Side-chain changes in a nanobody against a plasmid stabilization protein

The target was a bacterial plasmid stabilization protein: MIISYSKTFEKKFSRYDKKLQEKIFQAIQNLPDGDVKKLTGNDIPPIYRMRVSKYRILFHMNEEEIKILKVDSRGDVYK

The starting nanobody, numbered sequentially along its chain, was: QWQLVESGGGLVQAGGSLRLSCTASGFPYPVRGMGWYRQTAGNEREWVAFILGGGFTLYADSVKGRFTISRDNAKNTVYLQMNSLKPEDTAVYYCAAVADRGDVYKQYWGQGTPVTVSS

Predicted structure:
């Protein structure tokens, strides 16, 4: 499984403190395990959401790779 | 073609130390971070430590205080100093690199080096 990270994700991620960065990074590396839900809609590839504390991580996933799209608090990640 | 080559694994007694190294070569993109993962039999891959540009380090809670990651940019090599080893540290340790592809940061994996910690 190959993981890639959007520049949008990186910019937001880099502003978090070290403890939060470590928690989020651990959760990403455990994908597809975790508090994961497929978002409704007809996106291709499908968009998934993982919860980590009060934060949400949006990503694409298929058989070969995971692409991390965004991270933010609950309301902002969907915008 | 890119390569990540791990070395330094082996058999060690509990309480002992090992130093893993990994050299990145052939990447056509800047390598912005390097690190280590480990996998035990029948379990998923667990991240261990990462070092980012500028020397910023991240560690899993399970290894904090025992493991130290460092990087030699001139040799494009990352090191993992593993001290106070425990039997639960037994795993295959994989080197990872995160390259700046312009549009994304992409994470790449090495072939792994086995570490066995006996009691």
């Amino acid at each position: 499984m190959i993981i890639s990270y959007s520049k949008t994700f990186e910019k937001k991620f880099s502003r978090y403190d070290k403890k939060l960065q470590e928690k989020i990074f651990q959760a990403i590396q455990n994908l597809p395990d975790g508090d994961v839900k497929k978002l409704t809609g007809n996106d291709i590839p499908p968009i998934y959401r993982m919860r980590v504390s009060k934060y949400r991580i949006l990503f694409h996933m298929n058989e070969e790779e995971i692409k991390i799209l965004k991270v933010d608090s609950r309301g902002d990640v969907y915008k | 073609q890119w390569q990540l080559v791990e070395s330094g694994g082996g058999l060690v007694q509990a309480g002992g130390s090992l130093r893993l190294s990994c050299t990145a070569s052939g990447f056509p993109y800047p390598v912005r971070g390097m690190g280590w993962y480990r996998q035990t039999a029948g379990n998923e891959r667990e991240w261990v430590a990462f070092i980012l540009g500028g020397g910023f380090t991240l560690y899993a809670d399970s290894v904090k205080g025992r493991f130290t990651i460092s990087r030699d940019n001139a040799k494009n090599t990352v090191y993992l100093q593993m001290n106070s080893l425990k039997p639960e540290d037994t795993a295959v340790y994989y080197c990872a690199a995160v390259a700046d592809r312009g549009d994304v940061y992409k994470q790449y994996w090495g072939q792994g080096t086995p570490v066995t910690v006996s009691s």

Every structure here was predicted, and every outcome was computed from the modelled interface rather than measured.

1. The first candidate was Y105→F, in the binder's CDR3. In the starting design, our initial reference, this tyrosine paired its backbone with target Y5 and lay against target Y5, K7 and E10. Computed binding went down. The model could not place the variant reliably, so although the change removed only a hydroxyl, the role of that group remained unclear.

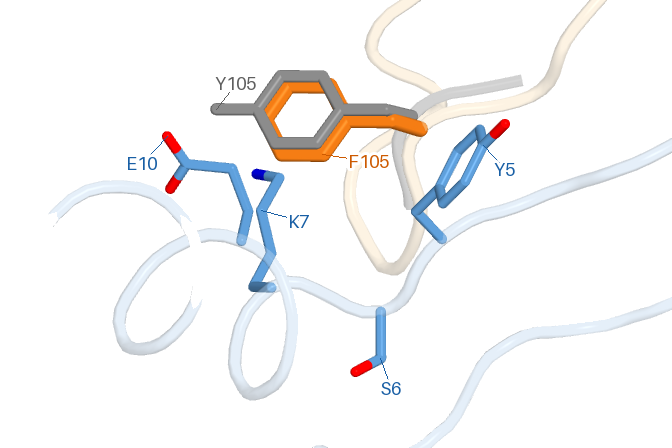
Y105→F beside target Y5, S6, K7 and E10, with the old side chain gray, the new one orange and target residues blue. Each close-up shows one of several predicted models, with close polar atoms joined by dashes; the description keeps to bonds found in a majority of the models.

2. Next came G33→W in CDR1, where the glycine had made no consistent contact with the target. This was predicted to strengthen binding greatly, and it became the reference. The tryptophan settled against target Y5. Binder V98 also reached Y5 as V104 let go of it, and binder L58 met target F25. Binder F56 lost target K18, while binder D61 no longer sat near the like-charged target E22. The large indole probably filled space that glycine had left empty.

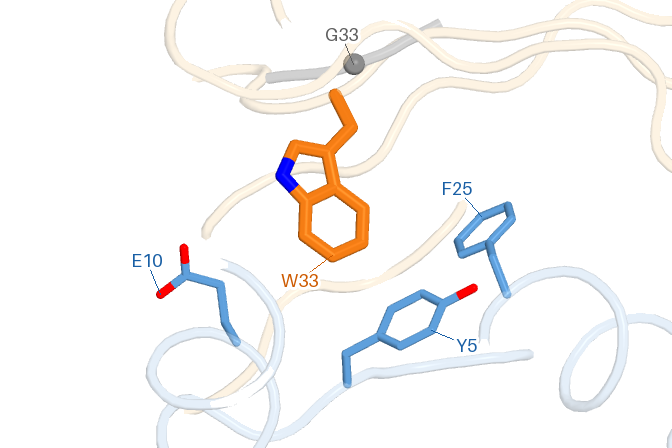
G33→W with target Y5, E10 and F25.

3. Y105→W put a larger ring where the tyrosine had rested on target Y5, K7 and E10. Computed binding fell sharply. The backbone bond to Y5 survived, but the packing shrank to E10 alone, suggesting that the indole fitted this surface poorly. New contacts from binder W33 to target F13 and binder W47 to target Q26 did not compensate.

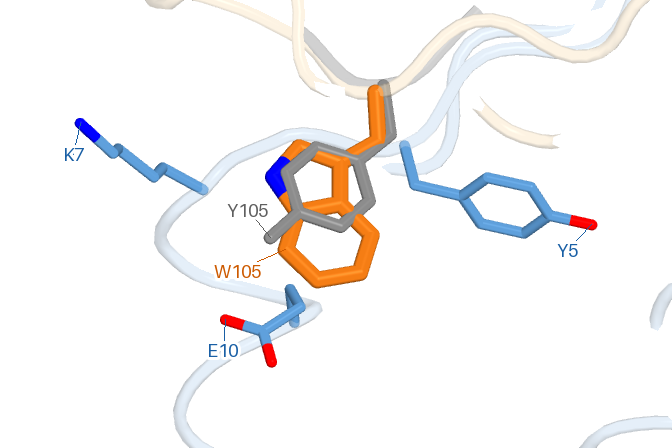
Y105→W with target Y5, K7 and E10.

4. One position earlier, V104→I lengthened a CDR3 side chain that touched target S4. Predicted binding was essentially unchanged, and the reference kept its valine. The isoleucine only grazed target S4, Y5 and K67, so its extra carbon apparently found little to bury itself against.

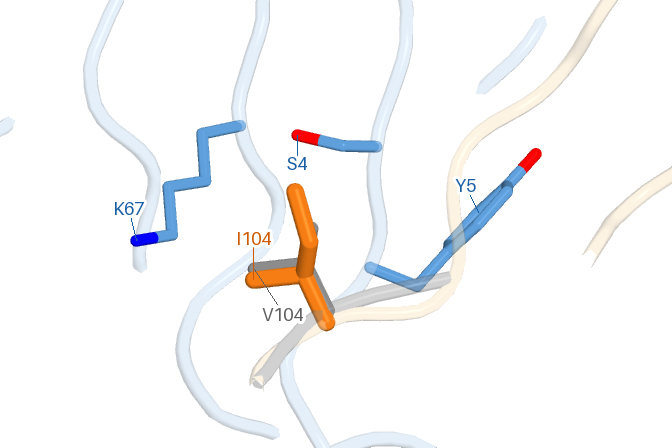
V104→I with target S4, Y5 and K67.

5. With Y105→I, a branched aliphatic side chain replaced the ring lying across target Y5, K7 and E10. The change was predicted to weaken binding. Isoleucine kept the backbone bond and the packing against Y5 and E10, but missed K7, perhaps for lack of reach. Binder R32 gained a salt bridge to target E10, though it also approached the positive charge of K7.

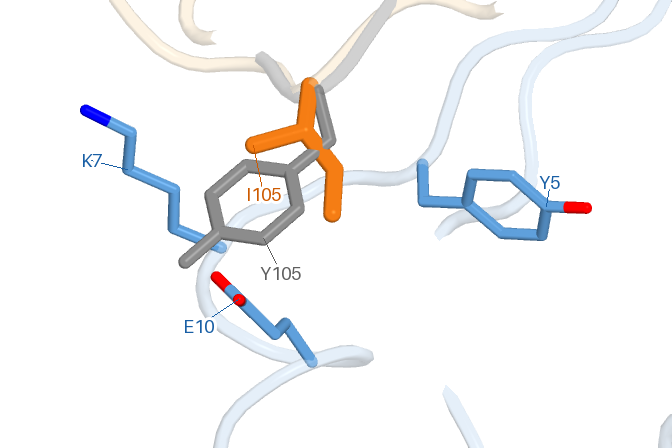
Y105→I with target Y5, K7 and E10.

6. K106→V removed a CDR3 lysine that only brushed target I2, I3 and S4. Here computed binding dropped. Valine skimmed the same strand residues, while binder V104 lost target S4 and binder W33 gained target F13. The contacts at 106 itself did not explain the result, though a small shift of the loop may have contributed.

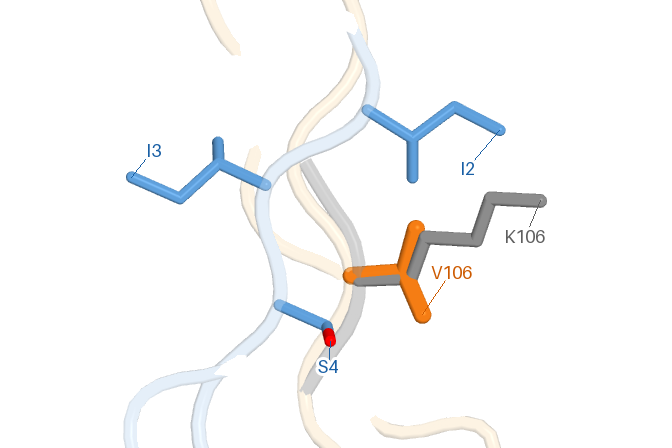
K106→V with target I2, I3 and S4.

7. Back in CDR1, W33→H exchanged the indole resting on target Y5 for a smaller, more polar ring. Binding was predicted to be much weaker. Histidine formed a hydrogen bond to target E10 but gave up the Y5 packing, and binder T57 lost a hydrogen bond to target K18. A polar contact seemed a poor substitute for the broad face of tryptophan.

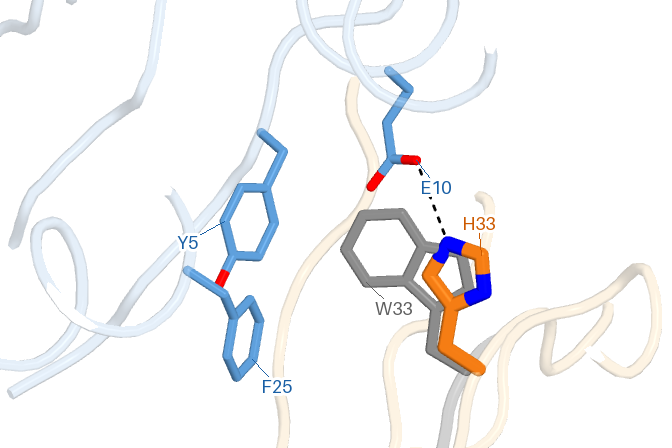
W33→H with target Y5, E10 and F25.

8. In CDR2, L58→Y altered a leucine nestled among target helix residues F13, Q21, E22 and F25. Computed binding went down a long way. Tyrosine hydrogen-bonded to Q21 and still touched Q21 and E22, but left the aromatic F13 and F25. Hydrogen bonds from binder T57, Y59 and G102 to target K18, E22 and K7, respectively, also disappeared. The longer side chain may have nudged the whole binder out of position.

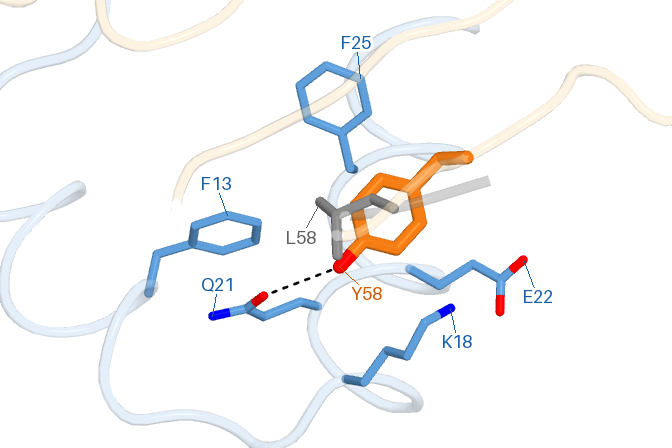
L58→Y with target F13, K18, Q21, E22 and F25.

9. G102→D added an acidic side chain to a CDR3 residue whose backbone hydrogen-bonded to target K7. The prediction was for weaker binding. That backbone bond remained, but no salt bridge to the lysine appeared. Binder W47 gained a hydrogen bond to target Q26, and binder T57 lost one to target K18. Possibly the loop needed glycine's flexibility, and the unpaired charge offered nothing in return.

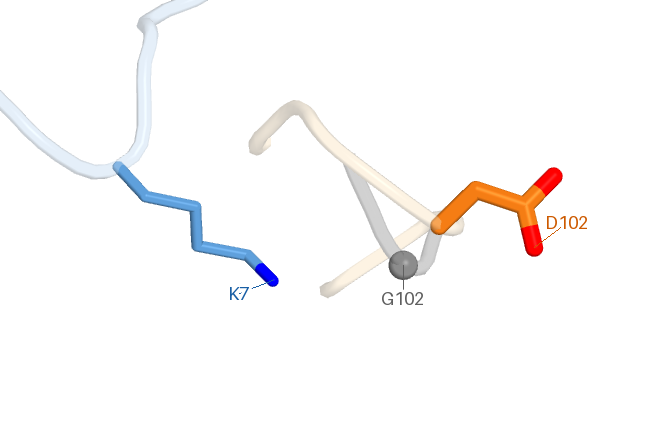
G102→D with target K7.

10. Y59→R placed a positive charge in CDR2, where the tyrosine's backbone had bonded to target E22. Computed binding declined. Arginine preserved that bond without pairing with the glutamate's charge. Binder W47 picked up a hydrogen bond to target Q26, but binder T57 lost one to target K18 and binder V98 came away from target Y5. The cost therefore looked indirect.

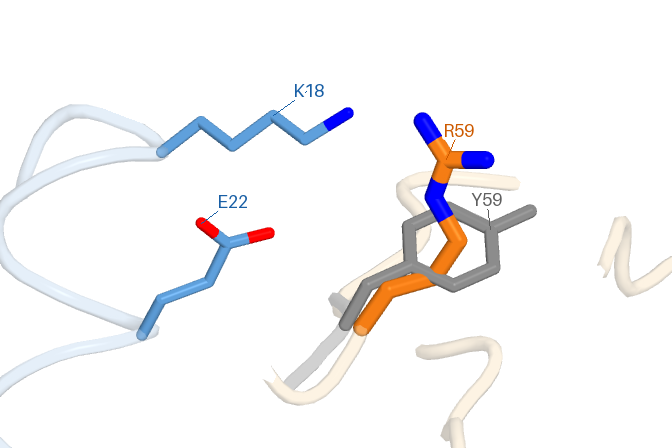
Y59→R with target K18 and E22.

11. Y105→G took away the side chain that spanned target Y5, K7 and E10. This was predicted to weaken binding severely. Only the backbone bond to Y5 remained at that position. Binder W33 now reached target E10 and F13, and binder W47 bonded to target Q26, without making up the loss. Backbone pairing alone was apparently insufficient, and glycine may also have loosened the loop.

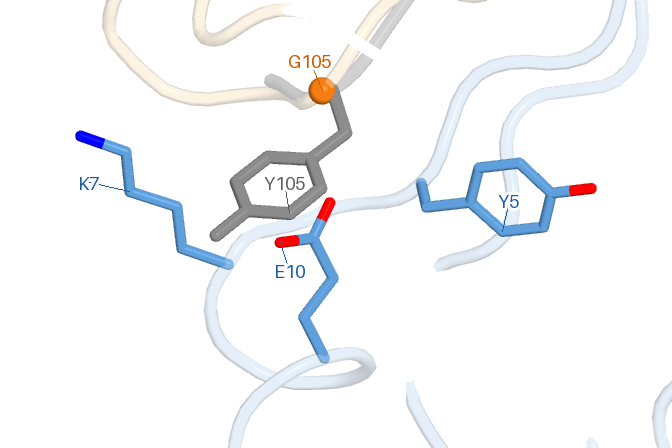
Y105→G with target Y5, K7 and E10.

12. W33→F put a single nonpolar ring in place of the indole that contacted target Y5. Computed binding dropped steeply. No dependable arrangement of the complex emerged, leaving no contacts to inspect. Taken with the histidine candidate, this suggested that an aromatic ring needed tryptophan's size or shape to serve here.

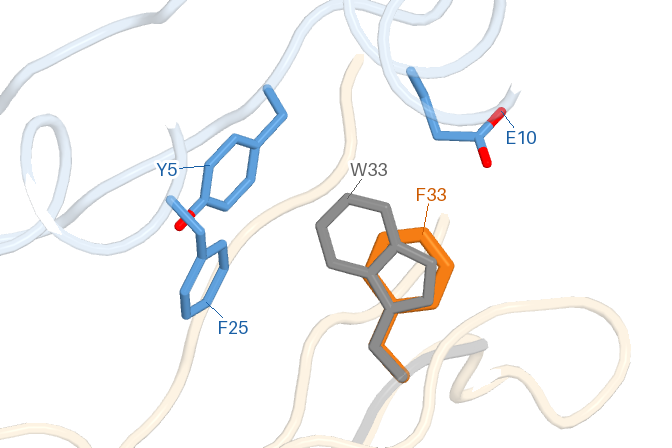
W33→F with target Y5, E10 and F25.

13. Q107→F changed a CDR3 glutamine that paired backbones with target I3, leaned against that residue and hydrogen-bonded to target Y5. A large loss of binding was predicted, and the binder's placement became uncertain. Phenylalanine lacks the hydrogen-bonding amide and is bulkier, either of which could have disturbed the pairing along the target strand.

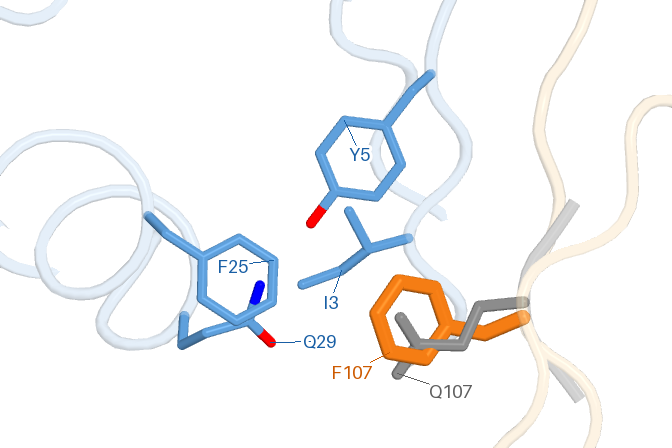
Q107→F with target I3, Y5, F25 and Q29.

14. L52→Y enlarged a CDR2 residue that lay just within reach of target F13 and Q21. Computed binding was far lower. The model did not settle on a trustworthy complex, so crowding by the longer, rigid ring was only a possible explanation.

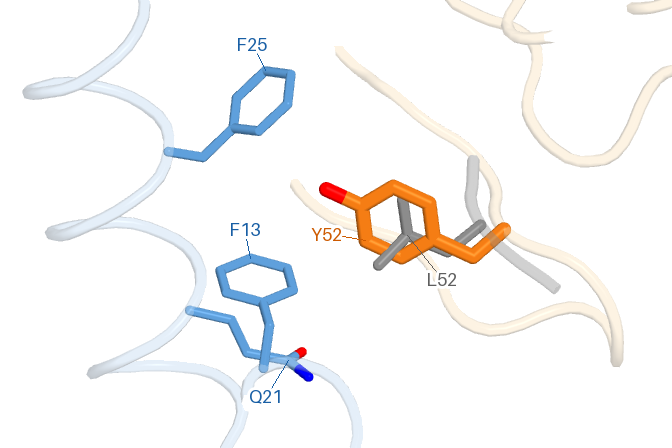
L52→Y with target F13, Q21 and F25.

15. W33→L swapped the tryptophan against target Y5 for an aliphatic side chain. The change was predicted to weaken binding greatly, and it yielded no reliable bound structure. Like histidine and phenylalanine, leucine was probably too small to do the indole's job, despite being hydrophobic.

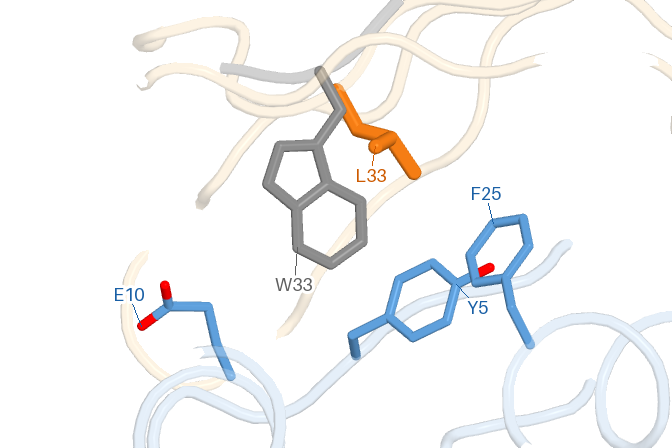
W33→L laid onto the earlier design's pose, with target Y5, E10 and F25.

16. F56→T replaced a CDR2 phenylalanine that had no persistent target contact in the reference. Computed binding went up, and this candidate became the reference. Threonine rested against target K18, and binder W33 extended its contact to target F13. A compact, polar side chain may have suited the lysine's surroundings better than an unengaged hydrophobic ring.

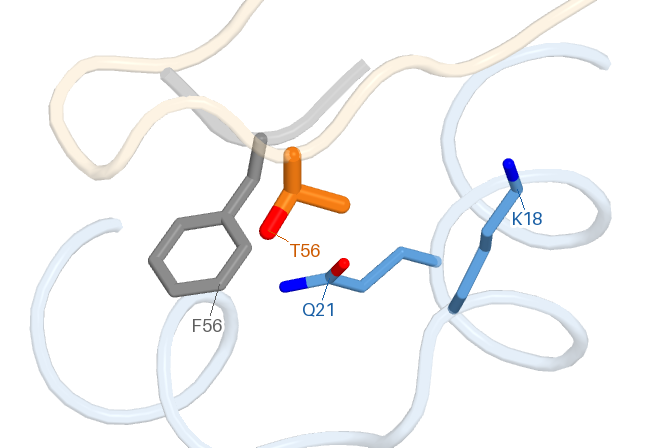
F56→T with target K18 and Q21.

The best design of the series carried G33→W + F56→T. Its interface was modelled with confidence, and it was predicted to bind far more strongly than the start. Its sequence was: QWQLVESGGGLVQAGGSLRLSCTASGFPYPVRWMGWYRQTAGNEREWVAFILGGGTTLYADSVKGRFTISRDNAKNTVYLQMNSLKPEDTAVYYCAAVADRGDVYKQYWGQGTPVTVSS

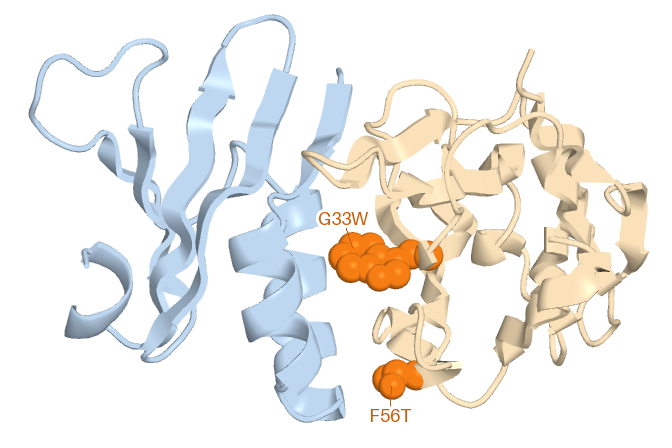
The final complex, with the target pale blue, the binder pale orange and the side chains from G33→W + F56→T as orange spheres.

So what did this target want from a binder? Around its strand, the predictions favored a tryptophan at binder position 33, covering target Y5 and F13, with binder V98 also against Y5. They favored backbone pairing from binder Y105 and Q107 to target Y5 and I3, with the tyrosine lying across target Y5, K7 and E10 and a polar glutamine kept at 107. Target K7 took a salt bridge from binder D100 and a backbone hydrogen bond from binder G102.

On the target's helical face, the predictions favored leucine at binder position 58, reaching target F25, and a small threonine at 56 beside target K18. Binder Y37, W47 and F50 supplied aromatic packing across target F25, Q26 and Q29, and binder K64 paired with target E22, although these four were never varied.

The predictions went against smaller residues at binder position 33, every tested replacement for Y105, tyrosine at 52 or 58, valine at 106 and phenylalanine at 107. Isoleucine at 104 made no real difference. Adding a charge at 59 or 102 lowered computed binding even with an opposite target charge nearby, and in neither case did the new side chain form a salt bridge.